# Substitutions in a minibinder against an ASCH domain-containing protein

The target is an ASCH domain-containing protein from Nitrobacteraceae.

Target sequence: MTIEGDTKAIAWWVLADFHPFTTEVRGIPVGQIRKGWCKATEFRKDLIPRHLLFEGGGDAMEASHQSFAIEGNFDGSATKQVALVGVYEDCKGARGRFVMILDLPAGGKPSIRLLEAVKTPHQYTALSLQDDKTIVVWSCMDCDDFAKLKWDRKRRKFAWLPQPSSD

Starting binder, 67 residues: MNFVERIVQRVLDRLERRFGEPIEPTIDARPIDPGDPNRWRVDLRMRRNPRIVRALLRILGFRLVSA

Modelled complex:
Amino acid sequence: MTIEGDTKAIAWWVLADFHPFTTEVRGIPVGQIRKGWCKATEFRKDLIPRHLLFEGGGDAMEASHQSFAIEGNFDGSATKQVALVGVYEDCKGARGRFVMILDLPAGGKPSIRLLEAVKTPHQYTALSLQDDKTIVVWSCMDCDDFAKLKWDRKRRKFAWLPQPSSD
Amino acid sequence: MNFVERIVQRVLDRLERRFGEPIEPTIDARPIDPGDPNRWRVDLRMRRNPRIVRALLRILGFRLVSA
Repeated sequence: MTIEGDTKAIAWWVLADFHPFTTEVRGIPVGQIRKGWCKATEFRKDLIPRHLLFEGGGDAMEASHQSFAIEGNFDGSATKQVALVGVYEDCKGARGRFVMILDLPAGGKPSIRLLEAVKTPHQYTALSLQDDKTIVVWSCMDCDDFAKLKWDRKRRKFAWLPQPSSD
Repeated sequence: MNFVERIVQRVLDRLERRFGEPIEPTIDARPIDPGDPNRWRVDLRMRRNPRIVRALLRILGFRLVSA
């Protein structure tokens, strides 16, 4: 098959190659997040190389209702929470992406409610929040590659929702 | 491999993992406009899967010229 196009139309998240450079996330040392990690960096919009941002490129995340961190009360508790995404490097040099939910108690230090990590070279991860407090974890900005995370009241934990059956 | 071929390979590697299906592509990318270095033609030989093709075109922002 033959395809044609303009390289300026290629989705910027395909071109991104982030290397984590911090040793803590939200004040939590990386060794306390996961044993065997040496670096972990929370994604932020200002970390995207400017040449990958075309006019409206950063605004495309907002228009898609995607962000690298969302605040809320995802379990219905009074405790403020943040869900965030980032990249990690283990102490053997293998890289991956993570999603993490933190409790942010008033006057206390953050504590980890959920950590999910995937060893992968494909680092783009973003979040959106649905009205029913379902967290959508995106693996692309403008595609159908996502998973859904929601508080399970019966099990008293965050759980991945079943994916729709294909064909 | 030129940078367009590397990008196409990277996208296909991701789609192979997502769909759980081997693709085994042959990728030949060439410029099509000497006045515009951003315009490219890509000849692809791969196992046919309409879902993978649709996803590839959406991600690249490219159009199908011939099947």

All structures and effects on binding described here come from computational prediction, not measurement.

## L64R

My guess from the prediction is that L64R leaves binding unchanged. Leu64, in the binder's third strand, rests against the target's Met1, whereas arginine only grazes Met1, Thr2 and Ile3. That hydrophobic contact seems dispensable, and the starting design remains the reference.

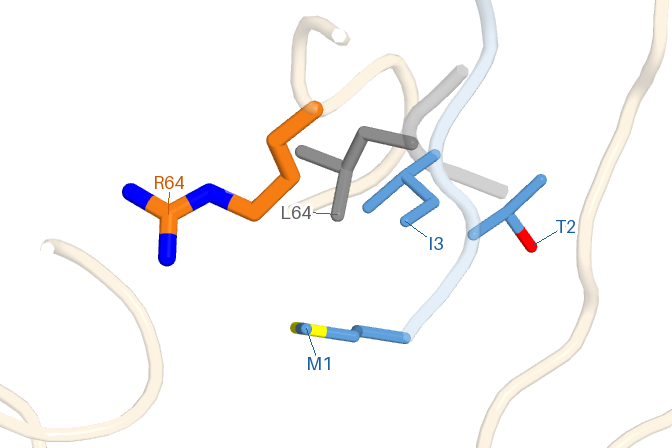
L64R beside target Met1, Thr2 and Ile3, with the old side chain gray, the new one orange and target residues blue. In every panel, a dashed line is a polar contact in that particular model; the text counts only contacts that most of the models share.

## V42N

If the binder undergoes V42N, its complex is predicted to form less readily. Val42, in the second strand, pairs its backbone with target Ile3 and packs against it. The mutant has no reliable placement, probably because asparagine is polar and a poorer strand former.

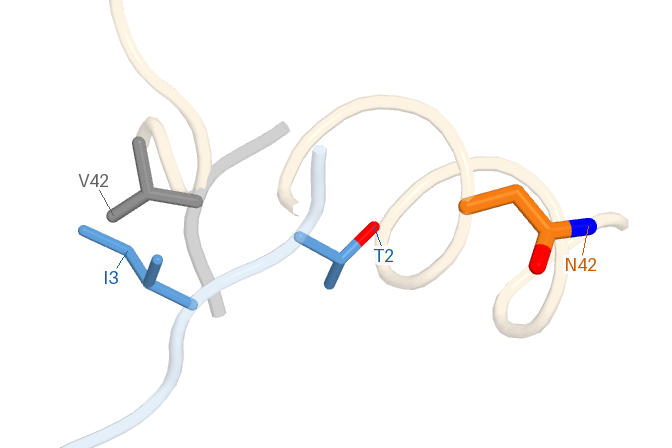
V42N overlaid on the earlier design's pose, near target Thr2 and Ile3.

## R14Y

When R14Y is applied, the modelled binding strengthens. Arg14, on the first helix, lies against target Trp13, His122 and Ser139, hydrogen bonds to the Ser139 backbone and forms a salt bridge with Asp145. Tyrosine gives up Ser139 but keeps Trp13 and His122 and hydrogen bonds to Asp145. A ring plausibly suits these aromatic neighbours, with the hydroxyl still serving the carboxylate. This mutant becomes the reference.

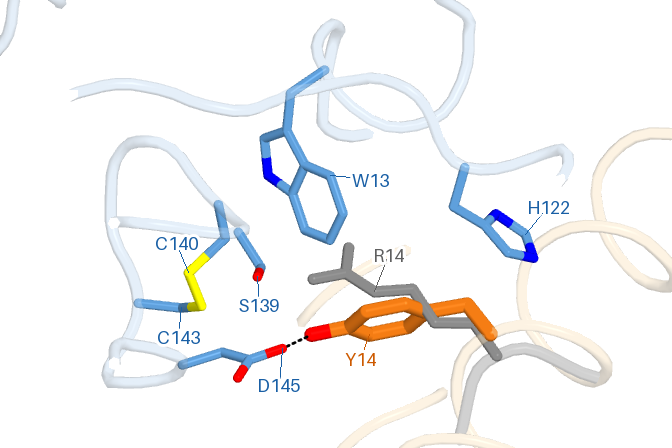
R14Y among target Trp13, His122, Ser139, Cys140, Cys143 and Asp145.

## R39Y

The R39Y mutant comes out level with the reference in predicted binding. Arg39, in the second strand, contacts target Asp6. Tyrosine extends along Glu4, Gly5 and Asp6 and hydrogen bonds to Glu4, while binder Asn38 loses a hydrogen bond to target Thr7. The changes may cancel, and Arg39 stays.

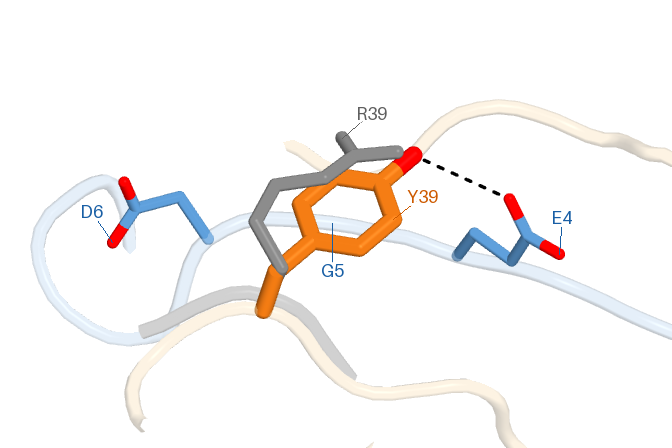
R39Y alongside target Glu4, Gly5 and Asp6.

## R41Y

Per the model, R41Y probably leaves recognition of the target intact. Both side chains lie across target Thr2 and Glu4 from the second strand, but tyrosine cannot keep the salt bridge to Glu4. Binder Arg39 takes over that bridge, which may compensate. The reference is unchanged.

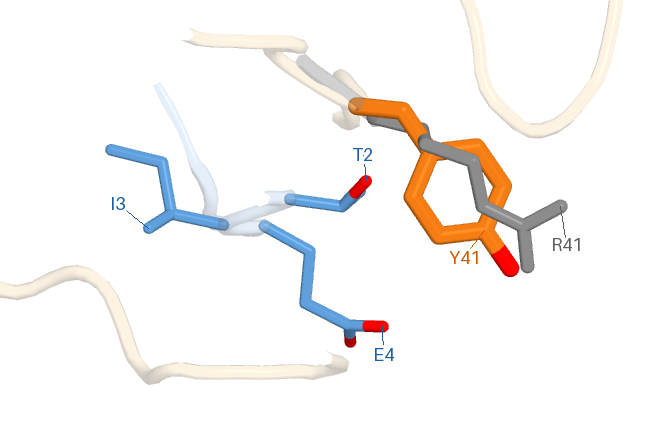
R41Y beside target Thr2, Ile3 and Glu4.

## I7W, R41V and D43W

Introduced together, I7W, R41V and D43W are a large setback for predicted binding. Binder Ile7, on the first helix, nestles against target Ile10 and Leu15, Arg41 pairs with target Glu4, and Asp43 hydrogen bonds to target Thr2. No convincing complex emerges. Crowding by tryptophan or the lost polar contacts could be responsible.

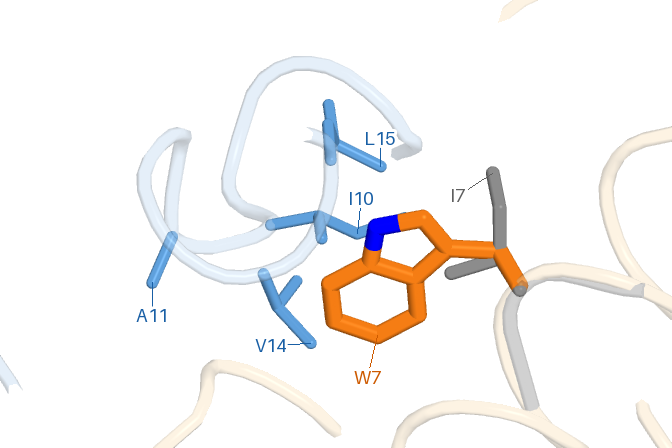
I7W overlaid on the earlier design's pose, near target Ile10, Ala11, Val14 and Leu15.

## R18S, R54F and L64F

Going by the model, my guess is that R18S, R54F and L64F together weaken binding greatly. In the reference, first-helix Arg18 forms a salt bridge with target Asp144, second-helix Arg54 has no lasting partner, and Leu64 touches target Met1. Serine cannot make that bridge, but the mutant's placement is too uncertain to assign blame.

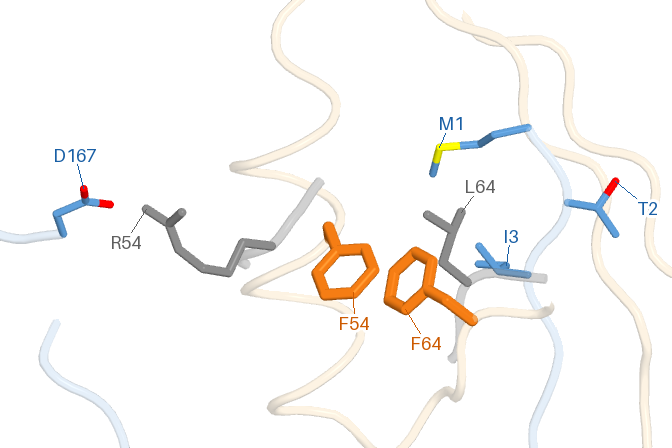
L64F and R54F overlaid on the earlier design's pose, with target Met1, Thr2, Ile3 and Asp167.

## F3Y

With F3Y, the complex is expected to form as readily as before. Either ring, at the start of the first helix, only brushes target Thr7, so the hydroxyl appears to add nothing. Phe3 stays.

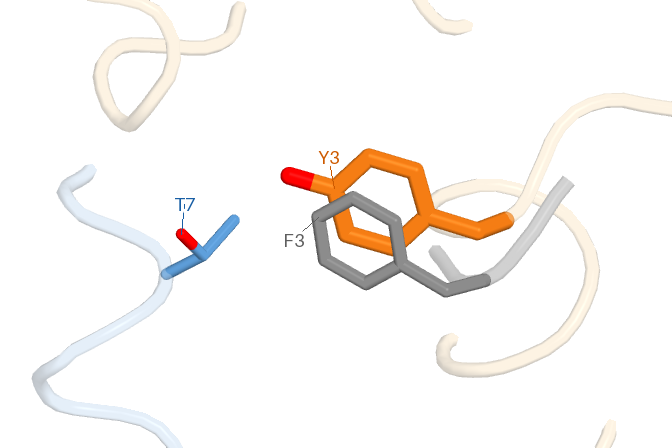
F3Y near target Thr7.

## R54N

When R54N is applied, predicted binding persists unchanged. Neither residue engages the target consistently. Nearby, binder Arg58 picks up target Cys143 and Asp144, while binder Asn38 loses a backbone hydrogen bond to target Thr7. The substitution is not kept.

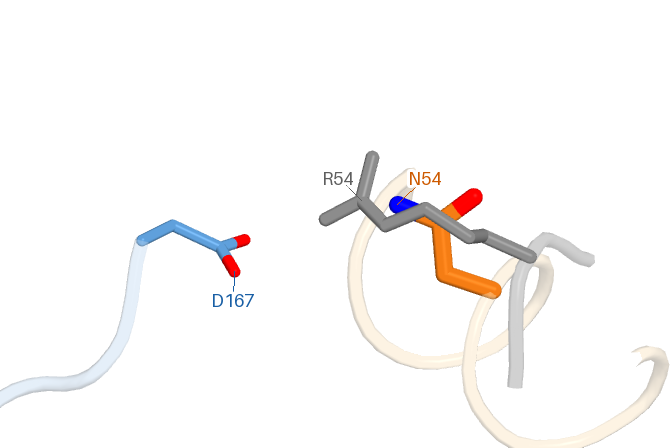
R54N with target Asp167.

## D13E, V42F and I59E

The mutant combining D13E, V42F and I59E is judged highly detrimental to predicted binding. Binder Asp13 only skims target His122, but Val42 sits against target Ile3, and second-helix Ile59 covers target Trp13 and Val14. The model finds no dependable arrangement. Extra bulk at 42 and a charge on the hydrophobic patch at 59 are both plausible causes.

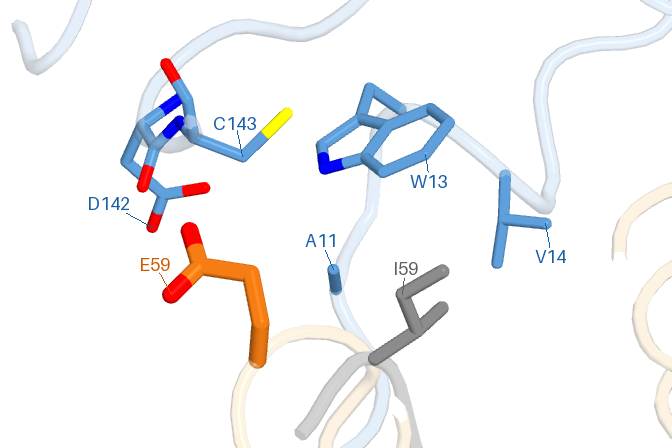
I59E overlaid on the earlier design's pose, near target Ala11, Trp13, Val14, Asp142 and Cys143.

## L56I

According to the model, L56I probably preserves recognition as it is. Leu56, on the second helix, lightly touches target Met1 and Ile3, and isoleucine settles more firmly on Met1. This small rearrangement brings no clear benefit, so Leu56 stays.

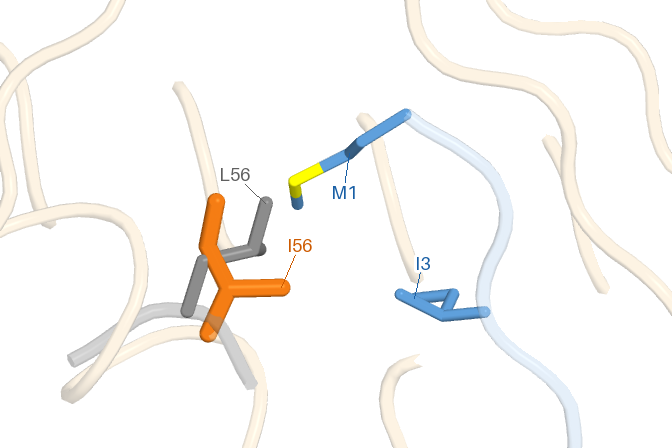
L56I beside target Met1 and Ile3.

## I7M

Introduced into this binder, I7M is a predicted improvement for binding. Methionine keeps isoleucine's contacts with target Ile10 and Leu15 and also reaches Thr7, while binder Val65 gains contact with target Ile3. A flexible, unbranched chain may fit this hydrophobic surface better. This mutant is the new reference.

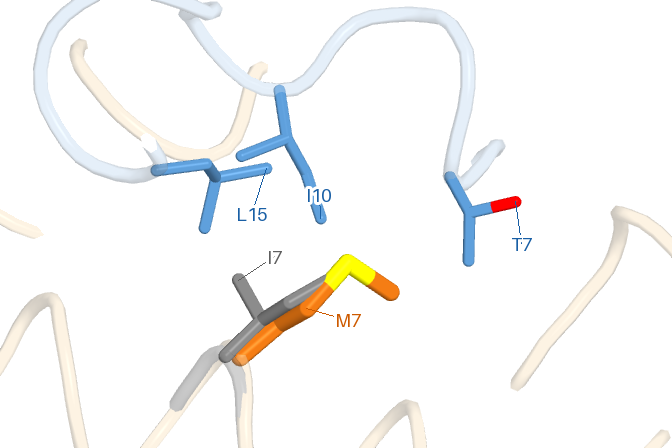
I7M against target Thr7, Ile10 and Leu15.

## V42M

From the prediction, I would guess that V42M weakens binding severely. Valine's packing and backbone pairing with target Ile3 give way to a complex the model cannot place with confidence. Since methionine is also hydrophobic, I infer that this site needs valine's compact, beta-branched shape, which asparagine and phenylalanine likewise lack.

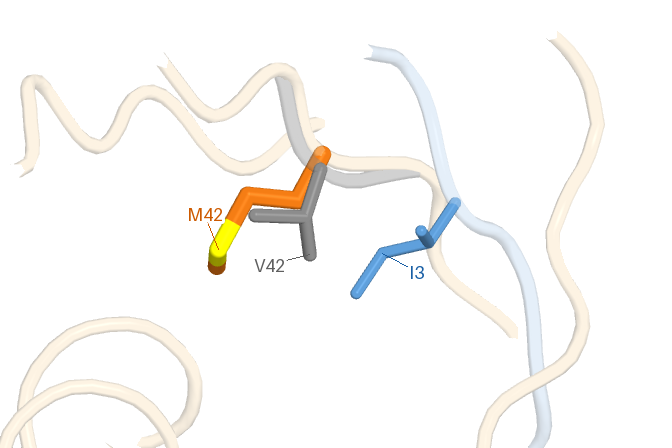
V42M overlaid on the earlier design's pose, beside target Ile3.

## V11A, E24D and G35D

If the binder undergoes V11A, E24D and G35D, the modelled complex forms about as readily. Shortening first-helix Val11 leaves only a glancing contact with target Val14, and loop positions 24 and 35 have no persistent target contact before or after. The trimming seems tolerated, but none of the three is retained.

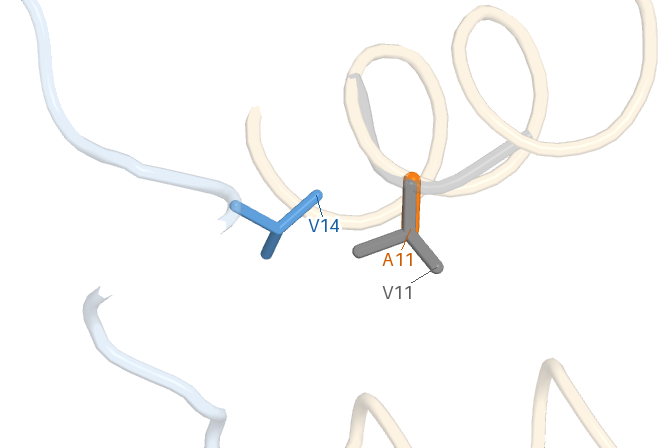
V11A facing target Val14.

## L60F

When L60F is applied, the predicted hold on the target weakens. Leu60, on the second helix, packs against target Ile10 and makes a backbone hydrogen bond to it. Phenylalanine keeps the packing but loses the bond, and binder Tyr14 and Ile59 both lose contact with target Val14. The larger ring probably pushes the surfaces apart.

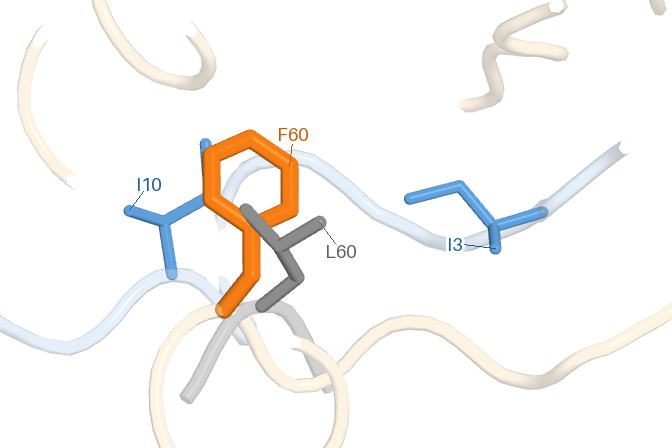
L60F near target Ile3 and Ile10.

## R18N

The R18N mutant proves strongly detrimental to computed binding. Arg18 bridges to target Asp144 and lies against Asp145, and with asparagine the binder has no trustworthy position. This acidic patch apparently needs a long, positive side chain, which could also account for the earlier mutant containing R18S.

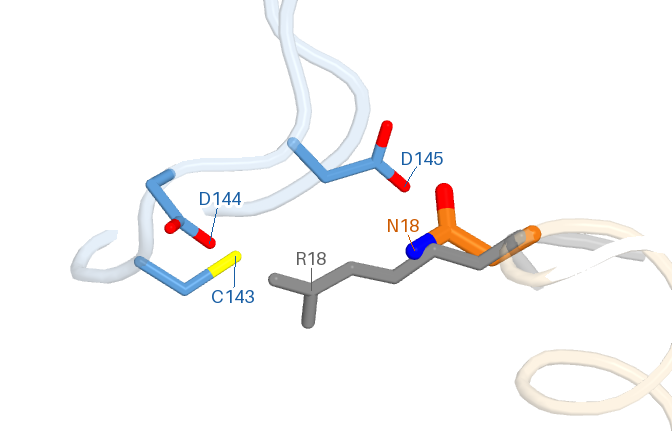
R18N overlaid on the earlier design's pose, near target Cys143, Asp144 and Asp145.

## V11E, R17Y and F62K

Per the model, V11E, R17Y and F62K together probably impair recognition severely. Binder Val11 contacts target Val14, Arg17 grazes target Thr120, and the loop residue Phe62 spreads over target Ile3 through Asp6. No credible complex remains. Charges replacing two hydrophobic contacts are a likely cause, though the individual effects are unresolved.

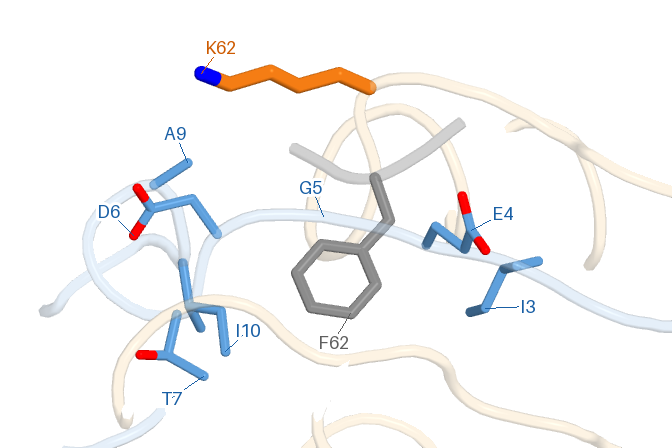
F62K overlaid on the earlier design's pose, with target Ile3, Glu4, Gly5, Asp6, Thr7, Ala9 and Ile10.

## F3E, V11A and D28T

Introduced as a set, F3E, V11A and D28T are a large improvement in predicted binding. Position 3 and first-strand position 28 make no steady target contact before or after, and Ala11 again loosens the contact with target Val14. Elsewhere, binder Arg17 gains target Pro121 and binder Phe62 gains target Thr7, while Met7 loses its packing and Asn38 a hydrogen bond there. These shifts do not explain so large a gain, and no single substitution can be credited. All three enter the reference.

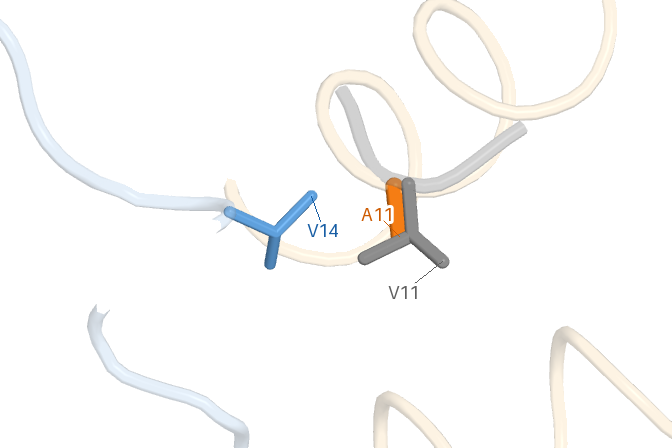
V11A, from this triple mutant, facing target Val14.

## Y14T

My guess, following the model, is that Y14T weakens binding sharply. Tyr14 covers target Trp13, Val14 and His122 and hydrogen bonds to Asp145, whereas threonine offers only a hydrogen bond to His122. Binder Arg18 gains a salt bridge to Asp145, evidently too little to compensate. Threonine seems too short to span a site that arginine and tyrosine both reach across, so Tyr14 stays.

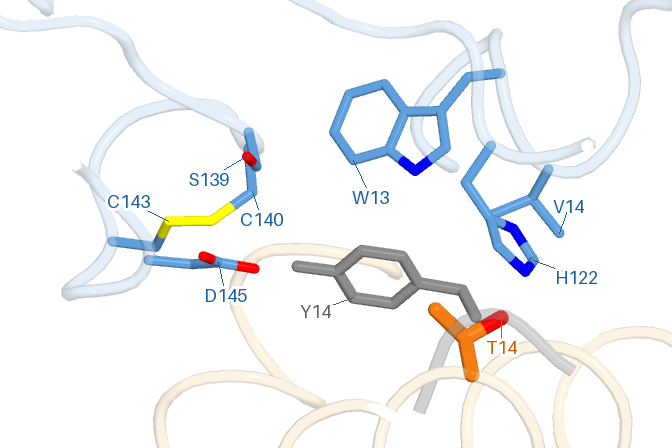
Y14T among target Trp13, Val14, His122, Ser139, Cys140, Cys143 and Asp145.

## What the target wants from a binder

The best design carries F3E, I7M, V11A, R14Y and D28T. It is predicted to bind far better than the starting binder, with a confidently modelled interface.

Final sequence: MNEVERMVQRALDYLERRFGEPIEPTITARPIDPGDPNRWRVDLRMRRNPRIVRALLRILGFRLVSA

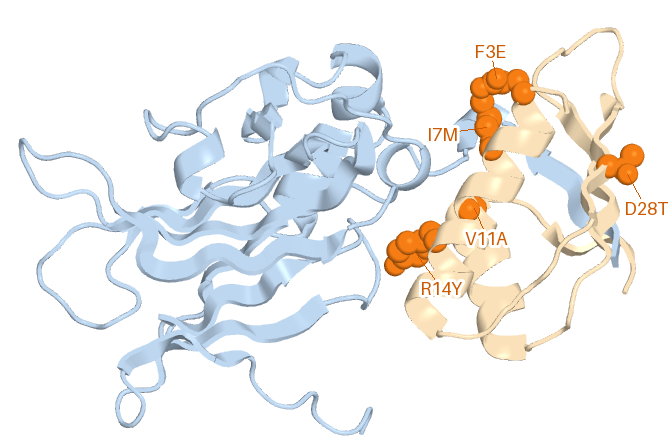
The final complex, with the target pale blue, the binder pale orange and side chains that differ from the start as orange spheres.

The predictions favor a binder that pairs strands with the target's N-terminal segment, through the backbones of binder Trp40, Val42 and Leu44 on one side and Arg63, Val65 and Ser66 on the other. Position 42 is best left as valine against target Ile3, since both polar and larger replacements fare poorly. Side chains at 39, 41 and 64 allow more freedom.

Against the target's hydrophobic stretch from Ile10 to Leu15, they favor methionine at binder position 7 and leucine over phenylalanine at 60, with alanine acceptable at 11. Binder Ile59 and Phe62 make broad contacts and are prudently kept uncharged, although charges there appear only in combined mutants.

On the first helix, they favor tyrosine at 14, spanning target Trp13, His122 and Asp145, and arginine at 18, reaching target Asp144. Short polar side chains at either position are among the clearest things to avoid.